Fitting a minibinder to a T9SS sorting domain

A phenylalanine sits on one of the target's strands, with valine, isoleucine and several lysines for company. The target is a T9SS type A sorting domain-containing protein from Flavobacteriaceae, and the sequence here may be just one domain of it. The binder is an 88-residue minibinder. Every structure and binding outcome below is computed, with nothing measured in the lab.

Target sequence: MKTLFLIFFLLATCHTAVSQSNDPNRDIETKSVFKCHPNPVENDLFIVGTHKIKSVEFIDVLGKRAAIYLFNKSIIKLDVSYLKSGIYLLQVIDENNKVETKKLVVK

Starting binder: SEEKLQDELLLEAVMLILERAGVGPEDDKMIRVFAQTTKQLDRYRKTDDPEVKREAVRDLRNYLKEELAGLEEAVEEIIEEFEKVIAQ

Computed backbone of the complex, before any changes:
Amino acid sequence: MKTLFLIFFLLATCHTAVSQSNDPNRDIETKSVFKCHPNPVENDLFIVGTHKIKSVEFIDVLGKRAAIYLFNKSIIKLDVSYLKSGIYLLQVIDENNKVETKKLVVK
Amino acid sequence: SEEKLQDELLLEAVMLILERAGVGPEDDKMIRVFAQTTKQLDRYRKTDDPEVKREAVRDLRNYLKEELAGLEEAVEEIIEEFEKVIAQ
Repeated sequence: MKTLFLIFFLLATCHTAVSQSNDPNRDIETKSVFKCHPNPVENDLFIVGTHKIKSVEFIDVLGKRAAIYLFNKSIIKLDVSYLKSGIYLLQVIDENNKVETKKLVVK
Repeated sequence: SEEKLQDELLLEAVMLILERAGVGPEDDKMIRVFAQTTKQLDRYRKTDDPEVKREAVRDLRNYLKEELAGLEEAVEEIIEEFEKVIAQ
């Protein structure tokens, strides 16, 4: 009877050891979805994804979608010279459905 | 267009060379190398002057030697890929 409790207690300590895998301080580690260059941009914008990029969206200061592009590659060159000068949100979604948004200044 | 495809293949080759040398997509060096490679390729194509063509290749090599200091094999491999594109 006592030996069965000792075995169960050892299994319970294994469960508590598993709980240490989720240190809240580790959740602050951020991996970038993409980089873009240059910023500010005048004509050609380069976008490099850590993984393949599914979409690139430009959102203007009124919250309107100024443009959206669909891709299946990690290296993108876009001509943005048609965009009105100003501040945009550049929203990128990768093949893993991770989303990142960065401020882009178009000259 | 055929130029757009050539440019994409060149930048993909450059990415693979840089990744083997330990320069990943999270490193700002990679995207700066893309921009400079594209700049000198455009310069090379827009002129008929053989001196300006030689300057484009020289200027790219000099840029890469500085940006990729200590990665001389990667520099030479990128120049080889660039030279393949301009030979077409």

All mutations are in the binder, and each variant is built on the best design so far and compared with it.

Gain, loss or no change from Glu26Gln? Prediction: a gain. The starting design has no reliable placement on the target, whereas the new loop glutamine hydrogen-bonds to the target's Thr50 and to the backbone of its Ser32. Trading a negative charge for a neutral amide may help the loop settle, though there are no earlier contacts to compare. Gln26 is carried forward.

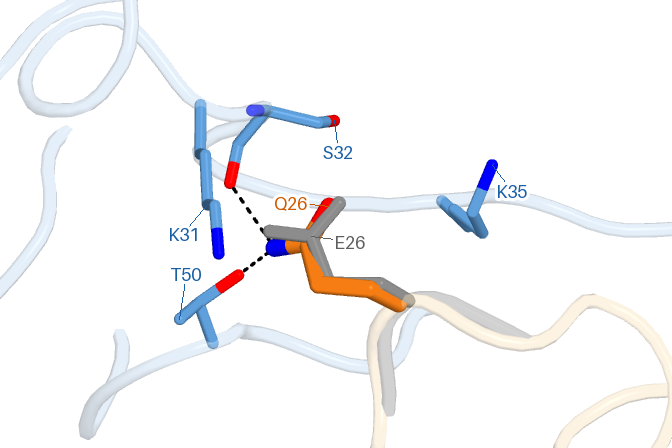
Glu26Gln, with the old side chain in gray, the new one in orange, and target residues Lys31, Ser32, Lys35 and Thr50 in blue. Here and below, any dashes link polar atoms that lie close in one sampled model; the text goes by what most predictions agree on, which may be fewer bonds.

Is Gln26Asn/Ala35Phe worth making? Prediction: probably not, as binding is expected to fall. Asn26 still hydrogen-bonds to target Ser32 and Thr50, and it rests against Lys31. On helix 2, Phe35 keeps alanine's contact with target Phe46 and adds His37 and Pro38, while binder Phe34 also reaches Phe46. These extra contacts don't explain the loss, and neither mutation is kept.

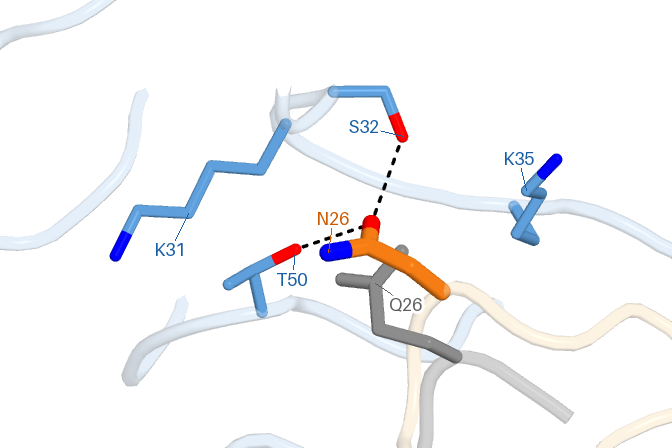
Gln26Asn beside target Lys31, Ser32, Lys35 and Thr50.

How does Ile31Val stack up against the best design so far? Prediction: roughly level. Ile31, on helix 2, lies against target Lys35, Cys36, His37, Phe46, Ile47 and Val48. Valine, one carbon smaller, gives up Lys35 and Ile47, while binder Arg32 settles against target His37. Either branched side chain seems to cover enough of this patch. Ile31 stays.

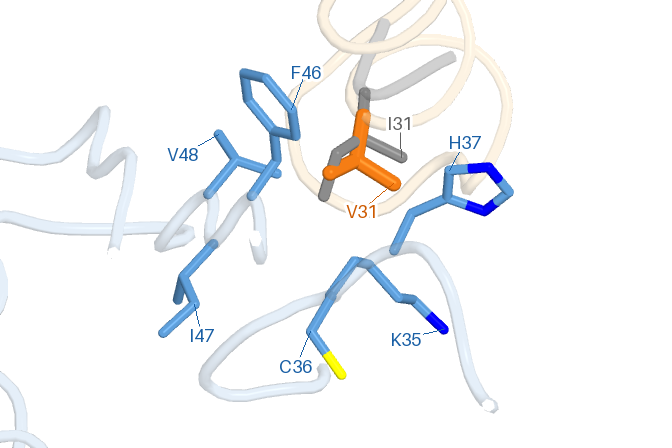
Ile31Val among target Lys35, Cys36, His37, Phe46, Ile47 and Val48.

After Ile31Leu/Arg32Ala, does the binder hold the target more or less tightly? Prediction: much less tightly. The binder no longer finds a dependable position. Ile31 had a broad footprint and Arg32 only grazed target His37, so leucine's different branching is a plausible cause, but the two mutations aren't separated here. Both are dropped.

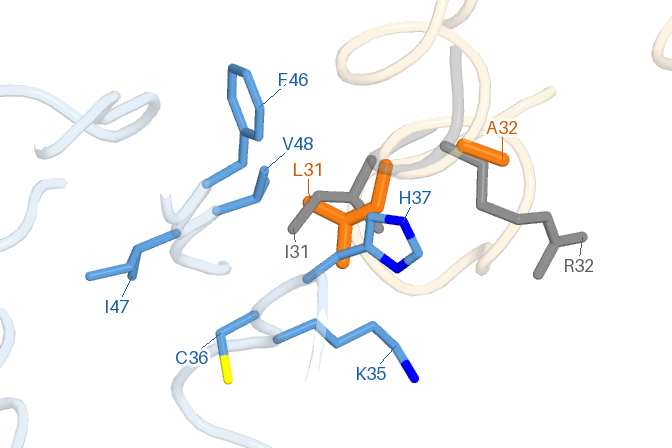
Ile31Leu/Arg32Ala with target residues including His37, Phe46 and Val48.

Does Glu12Trp bind less well than the best design so far? Prediction: yes, far less well. Glu12, on helix 1, only brushes target Ile75. A large hydrophobic ring might look like a good partner for isoleucine, yet the variant has no convincing bound arrangement. Perhaps there is too little room for tryptophan. Glu12 stays.

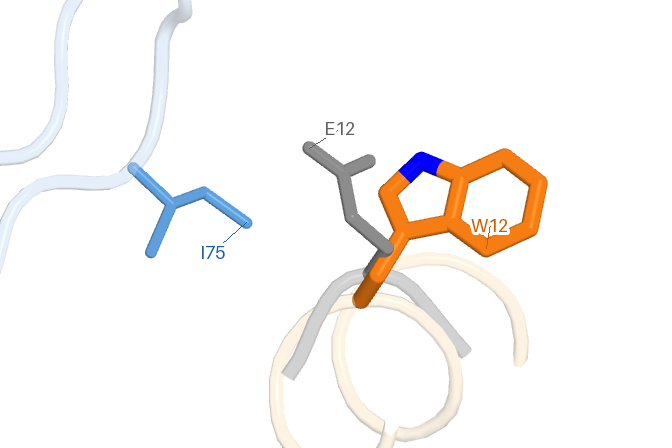
Glu12Trp next to target Ile75.

What is the verdict on Asp7Glu/Thr38Ser: tighter, looser or the same? Prediction: much tighter. Asp7, on helix 1, had no lasting contact, but the longer glutamate lies against target Lys77 and forms a salt bridge with it. On helix 2, Thr38 leaned on target Phe46 and Lys77; serine keeps the Phe46 contact and hydrogen-bonds to the lysine. Engaging Lys77 from both helices probably explains the gain, though neither mutation can claim it alone. Both are carried forward.

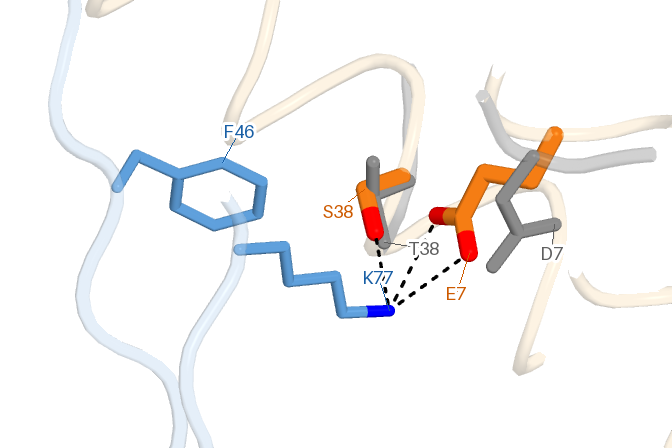
Asp7Glu/Thr38Ser with target Phe46 and Lys77.

Does Ala35Leu/Asp42His bring a gain, a loss or no change? Prediction: a large loss. The binder can no longer be placed reliably. Ala35 had been sitting against target Phe46, and Asp42, further along helix 2, formed a salt bridge with target Lys77 despite the nearby negative charge of target Asp44. Leucine may crowd the ring, and a mostly neutral histidine would be a poor partner for the lysine. Either could be responsible, and neither is kept.

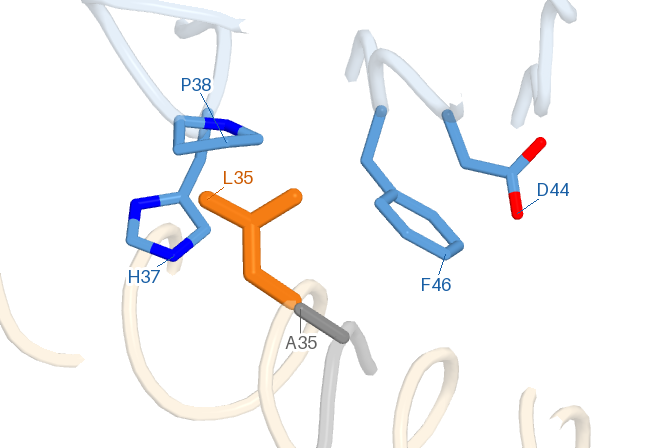
Ala35Leu, with the variant laid onto the earlier design's pose, near target His37, Pro38, Asp44 and Phe46.

Would Glu8Lys/Leu11Val be worthwhile? Prediction: probably not; binding is expected to drop sharply. On helix 1, Glu8 forms a salt bridge with target Lys73, and the mutation puts two positive charges side by side instead. Val11 still meets target Ile75, as leucine did. Repulsion is the more obvious explanation, although the shorter side chain at position 11 may contribute. The pair is set aside.

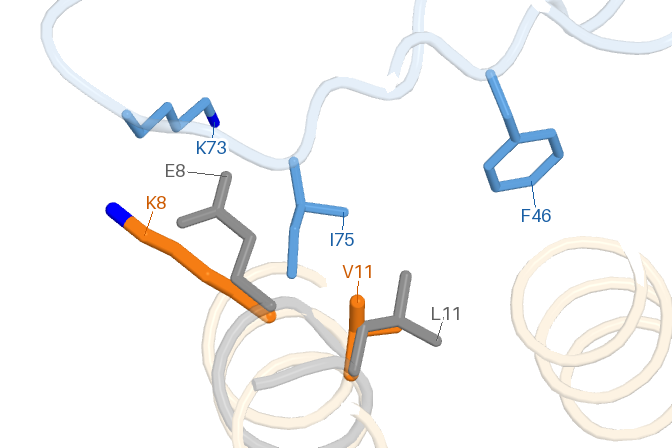
Glu8Lys/Leu11Val with target Phe46, Lys73 and Ile75.

Where does Glu7Ile/Gln26Leu stand against the best design so far? Prediction: behind it. Ile7 loses the salt bridge to target Lys77 and finds no steady replacement. Leu26 touches target Ser32, Lys35 and Thr50, but its side chain cannot make glutamine's hydrogen bonds. Hydrocarbon seems a poor trade at one or both of these polar spots, so Glu7 and Gln26 remain.

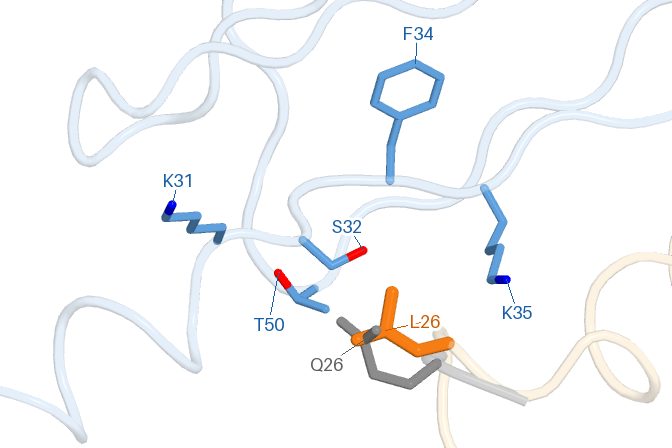
Gln26Leu with target residues including Ser32, Lys35 and Thr50.

With Pro25Glu/Ile31Val, is binding stronger or weaker? Prediction: much weaker. In the loop, Glu25 touches target Thr50 just as proline did. Val31 loses only target Ile47, and binder Glu7 no longer lies snugly against target Lys77. These small changes hardly explain so large a drop. Since Ile31Val alone was about neutral earlier, suspicion falls on replacing proline, whose ring may hold the loop in shape. The variant is dropped.

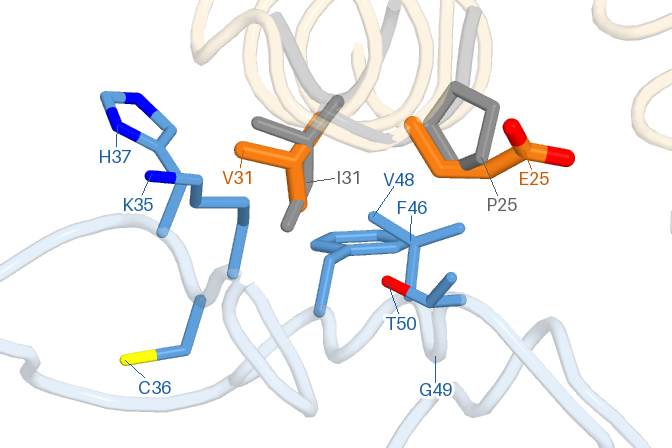
Pro25Glu/Ile31Val with target residues including His37, Phe46, Val48 and Thr50.

Is Asp28Glu a poorer binder than the best design so far? Prediction: yes, much poorer. Asp28, on helix 2, forms a salt bridge with target Lys35. Glutamate has the same charge and one more carbon, yet makes no consistent contact. The binder shifts, Glu7 loses its close fit against target Lys77, and Gln26 loses its hydrogen bonds to target Thr50 and the Ser32 backbone. Side-chain length appears to matter here, so charge alone is a poor guide. Asp28 stays.

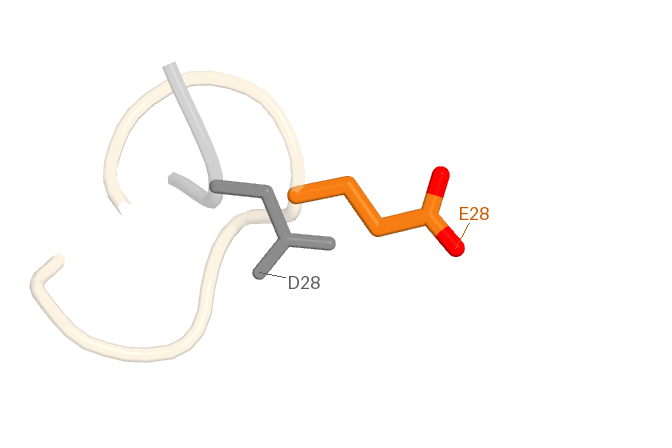
Asp28Glu, with the old binder laid onto the new pose and no target residue near enough to draw.

Tighter, looser or the same with Gln26Tyr/Phe34Leu? Prediction: looser. Tyr26 exchanges glutamine's hydrogen bonds to target Ser32 and Thr50 for a backbone hydrogen bond with target Lys35. On helix 2, Phe34 spanned target Val48 and Ile75, while leucine reaches only Ile75. Binder Glu7 also loses its packing against target Lys77. The altered loop and the reduced hydrophobic cover could each cost something, and neither mutation is kept.

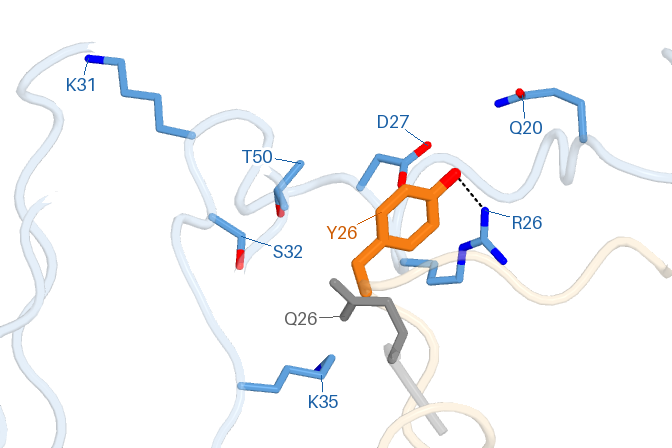
Gln26Tyr with target residues including Lys31, Ser32, Lys35 and Thr50.

Gain, loss or no change from Gln26Asn on its own? Prediction: a loss. Gln26 rests against target Lys31 and hydrogen-bonds to Ser32 and Thr50, while the shorter asparagine merely skims target Lys35. Reach may be part of the problem, but asparagine did bond to Ser32 and Thr50 when paired with Ala35Phe, so its surroundings seem to matter too. Gln26 stays.

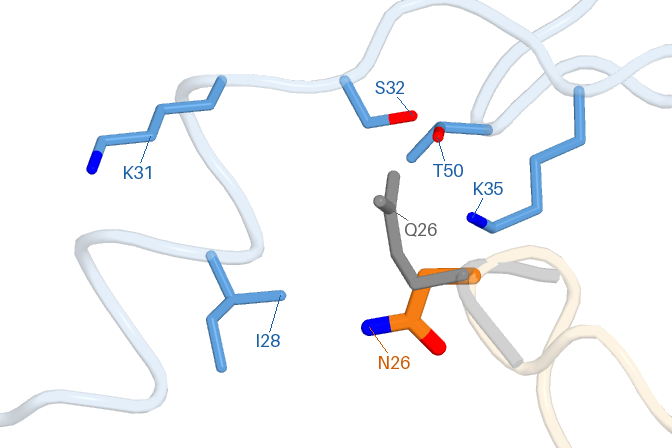
Gln26Asn with target Ile28, Lys31, Ser32, Lys35 and Thr50.

Is Leu16Arg/Ile31Val worth a try? Prediction: probably, yes, with a large gain in binding expected. Neither leucine nor arginine at position 16, on helix 1, keeps up any contact with the target. Val31 retains all of isoleucine's partners except target Ile47. The contacts don't account for the gain. The neutral result for Ile31Val in an earlier design suggests an indirect effect of Arg16, alone or together with valine. Both are carried forward.

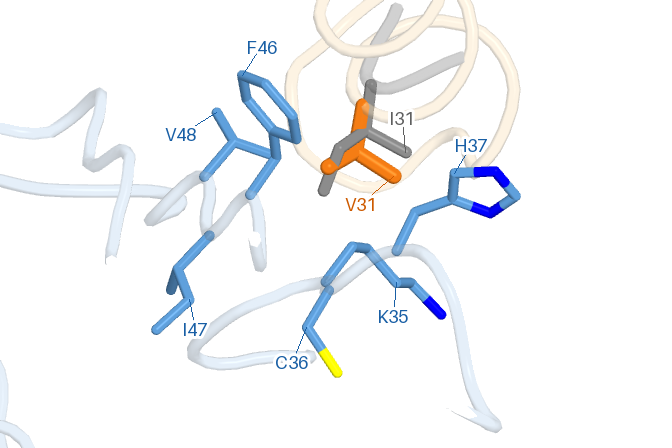
Ile31Val against target Lys35, Cys36, His37, Phe46, Ile47 and Val48.

How does Leu11Gln compare with the best design so far? Prediction: it falls behind. Glutamine still touches target Ile75 from helix 1, but binder Glu7 loses its close fit against target Lys77. A polar amide is probably a worse companion for isoleucine than leucine is, even when the contact survives. Leu11 stays.

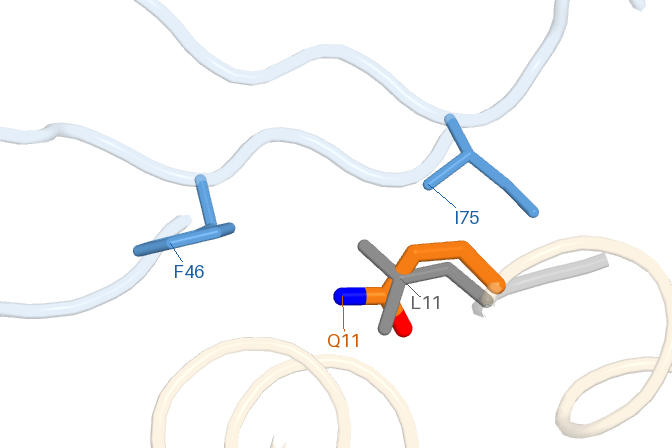
Leu11Gln near target Phe46 and Ile75.

After Gln26Ser, does the binder hold on more or less tightly? Prediction: apparently neither; binding looks unchanged. Serine gives up the hydrogen bonds to target Ser32 and Thr50 and makes only glancing contact with them and with Lys35. Those bonds therefore seem dispensable, at least in this design, and the contacts don't explain why serine is tolerated when asparagine was not. With no predicted gain, Gln26 remains.

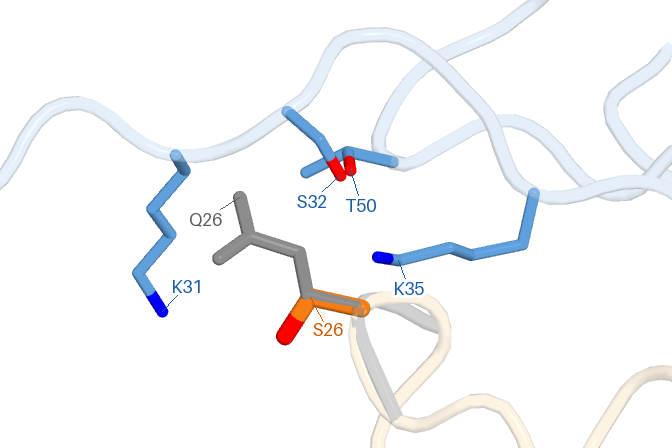
Gln26Ser beside target Lys31, Ser32, Lys35 and Thr50.

What is the verdict on Phe34Val/Ser38Tyr: tighter, looser or the same? Prediction: much looser. Val34 loses target Val48 and only grazes Phe46 and Ile75. Tyr38 presses on target Phe46 and Lys77 without serine's hydrogen bond. Binder Met30 picks up target Val48, but Glu7 loses both its packing and its salt bridge with Lys77, and Gln26 loses its bond to the target's Ser32 backbone. A gap at position 34, extra bulk at 38 or both may unsettle the interface. Neither mutation is kept.

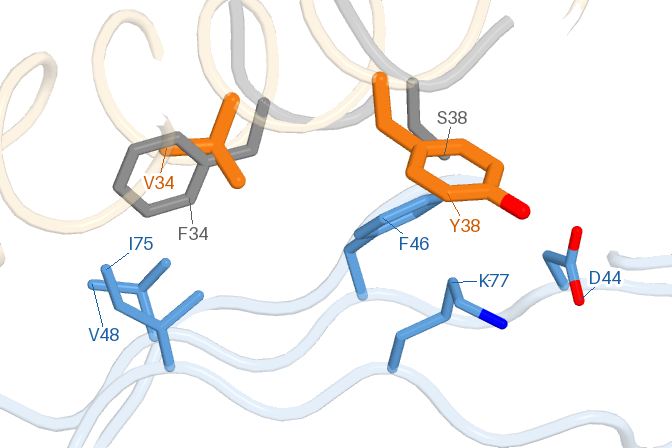
Phe34Val/Ser38Tyr with target Asp44, Phe46, Val48, Ile75 and Lys77.

The best design overall is Asp7Glu/Leu16Arg/Glu26Gln/Ile31Val/Thr38Ser. It is predicted to bind far better than the start, and its interface is modelled with confidence.

Final binder: SEEKLQEELLLEAVMRILERAGVGPQDDKMVRVFAQTSKQLDRYRKTDDPEVKREAVRDLRNYLKEELAGLEEAVEEIIEEFEKVIAQ

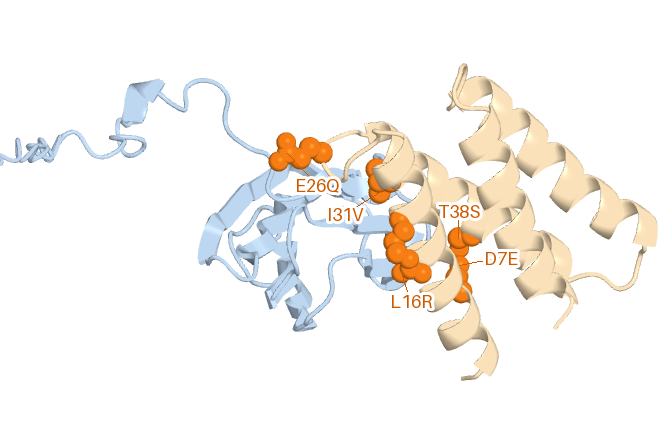
The whole final complex, with the target in pale blue, the binder in pale orange and the side chains that differ from the start as orange spheres.

So what does this target want from a binder? The predictions favor well-fitted hydrophobic cover over its strands. On helix 2, that means valine or isoleucine at 31 against target His37, Phe46 and Val48, phenylalanine at 34 across Val48 and Ile75, and a small alanine at 35 against Phe46. Binder Leu11 and Met15 meet target Ile75 from helix 1, and binder Arg32 rests on target His37.

Around that patch, they favor acidic partners for the target's lysines. Binder Glu7 and Asp42 pair with Lys77, joined by a hydrogen bond from Ser38, and binder Glu8 pairs with Lys73. Position 28 does better with aspartate than glutamate, although its salt bridge to target Lys35 is not among the final contacts. The binder's loop fares best with proline at 25 and glutamine or serine at 26, and Arg16 belongs to the favored design despite having no steady target contact.

The predictions argue against tryptophan at 12, glutamine at 11, and glutamate or asparagine at 26. With less certainty, because these mutations came in pairs, they also discourage removing or reversing the charges that face the lysines, putting leucine at 31, shrinking Phe34, and placing large hydrophobic side chains at 26, 35 or 38.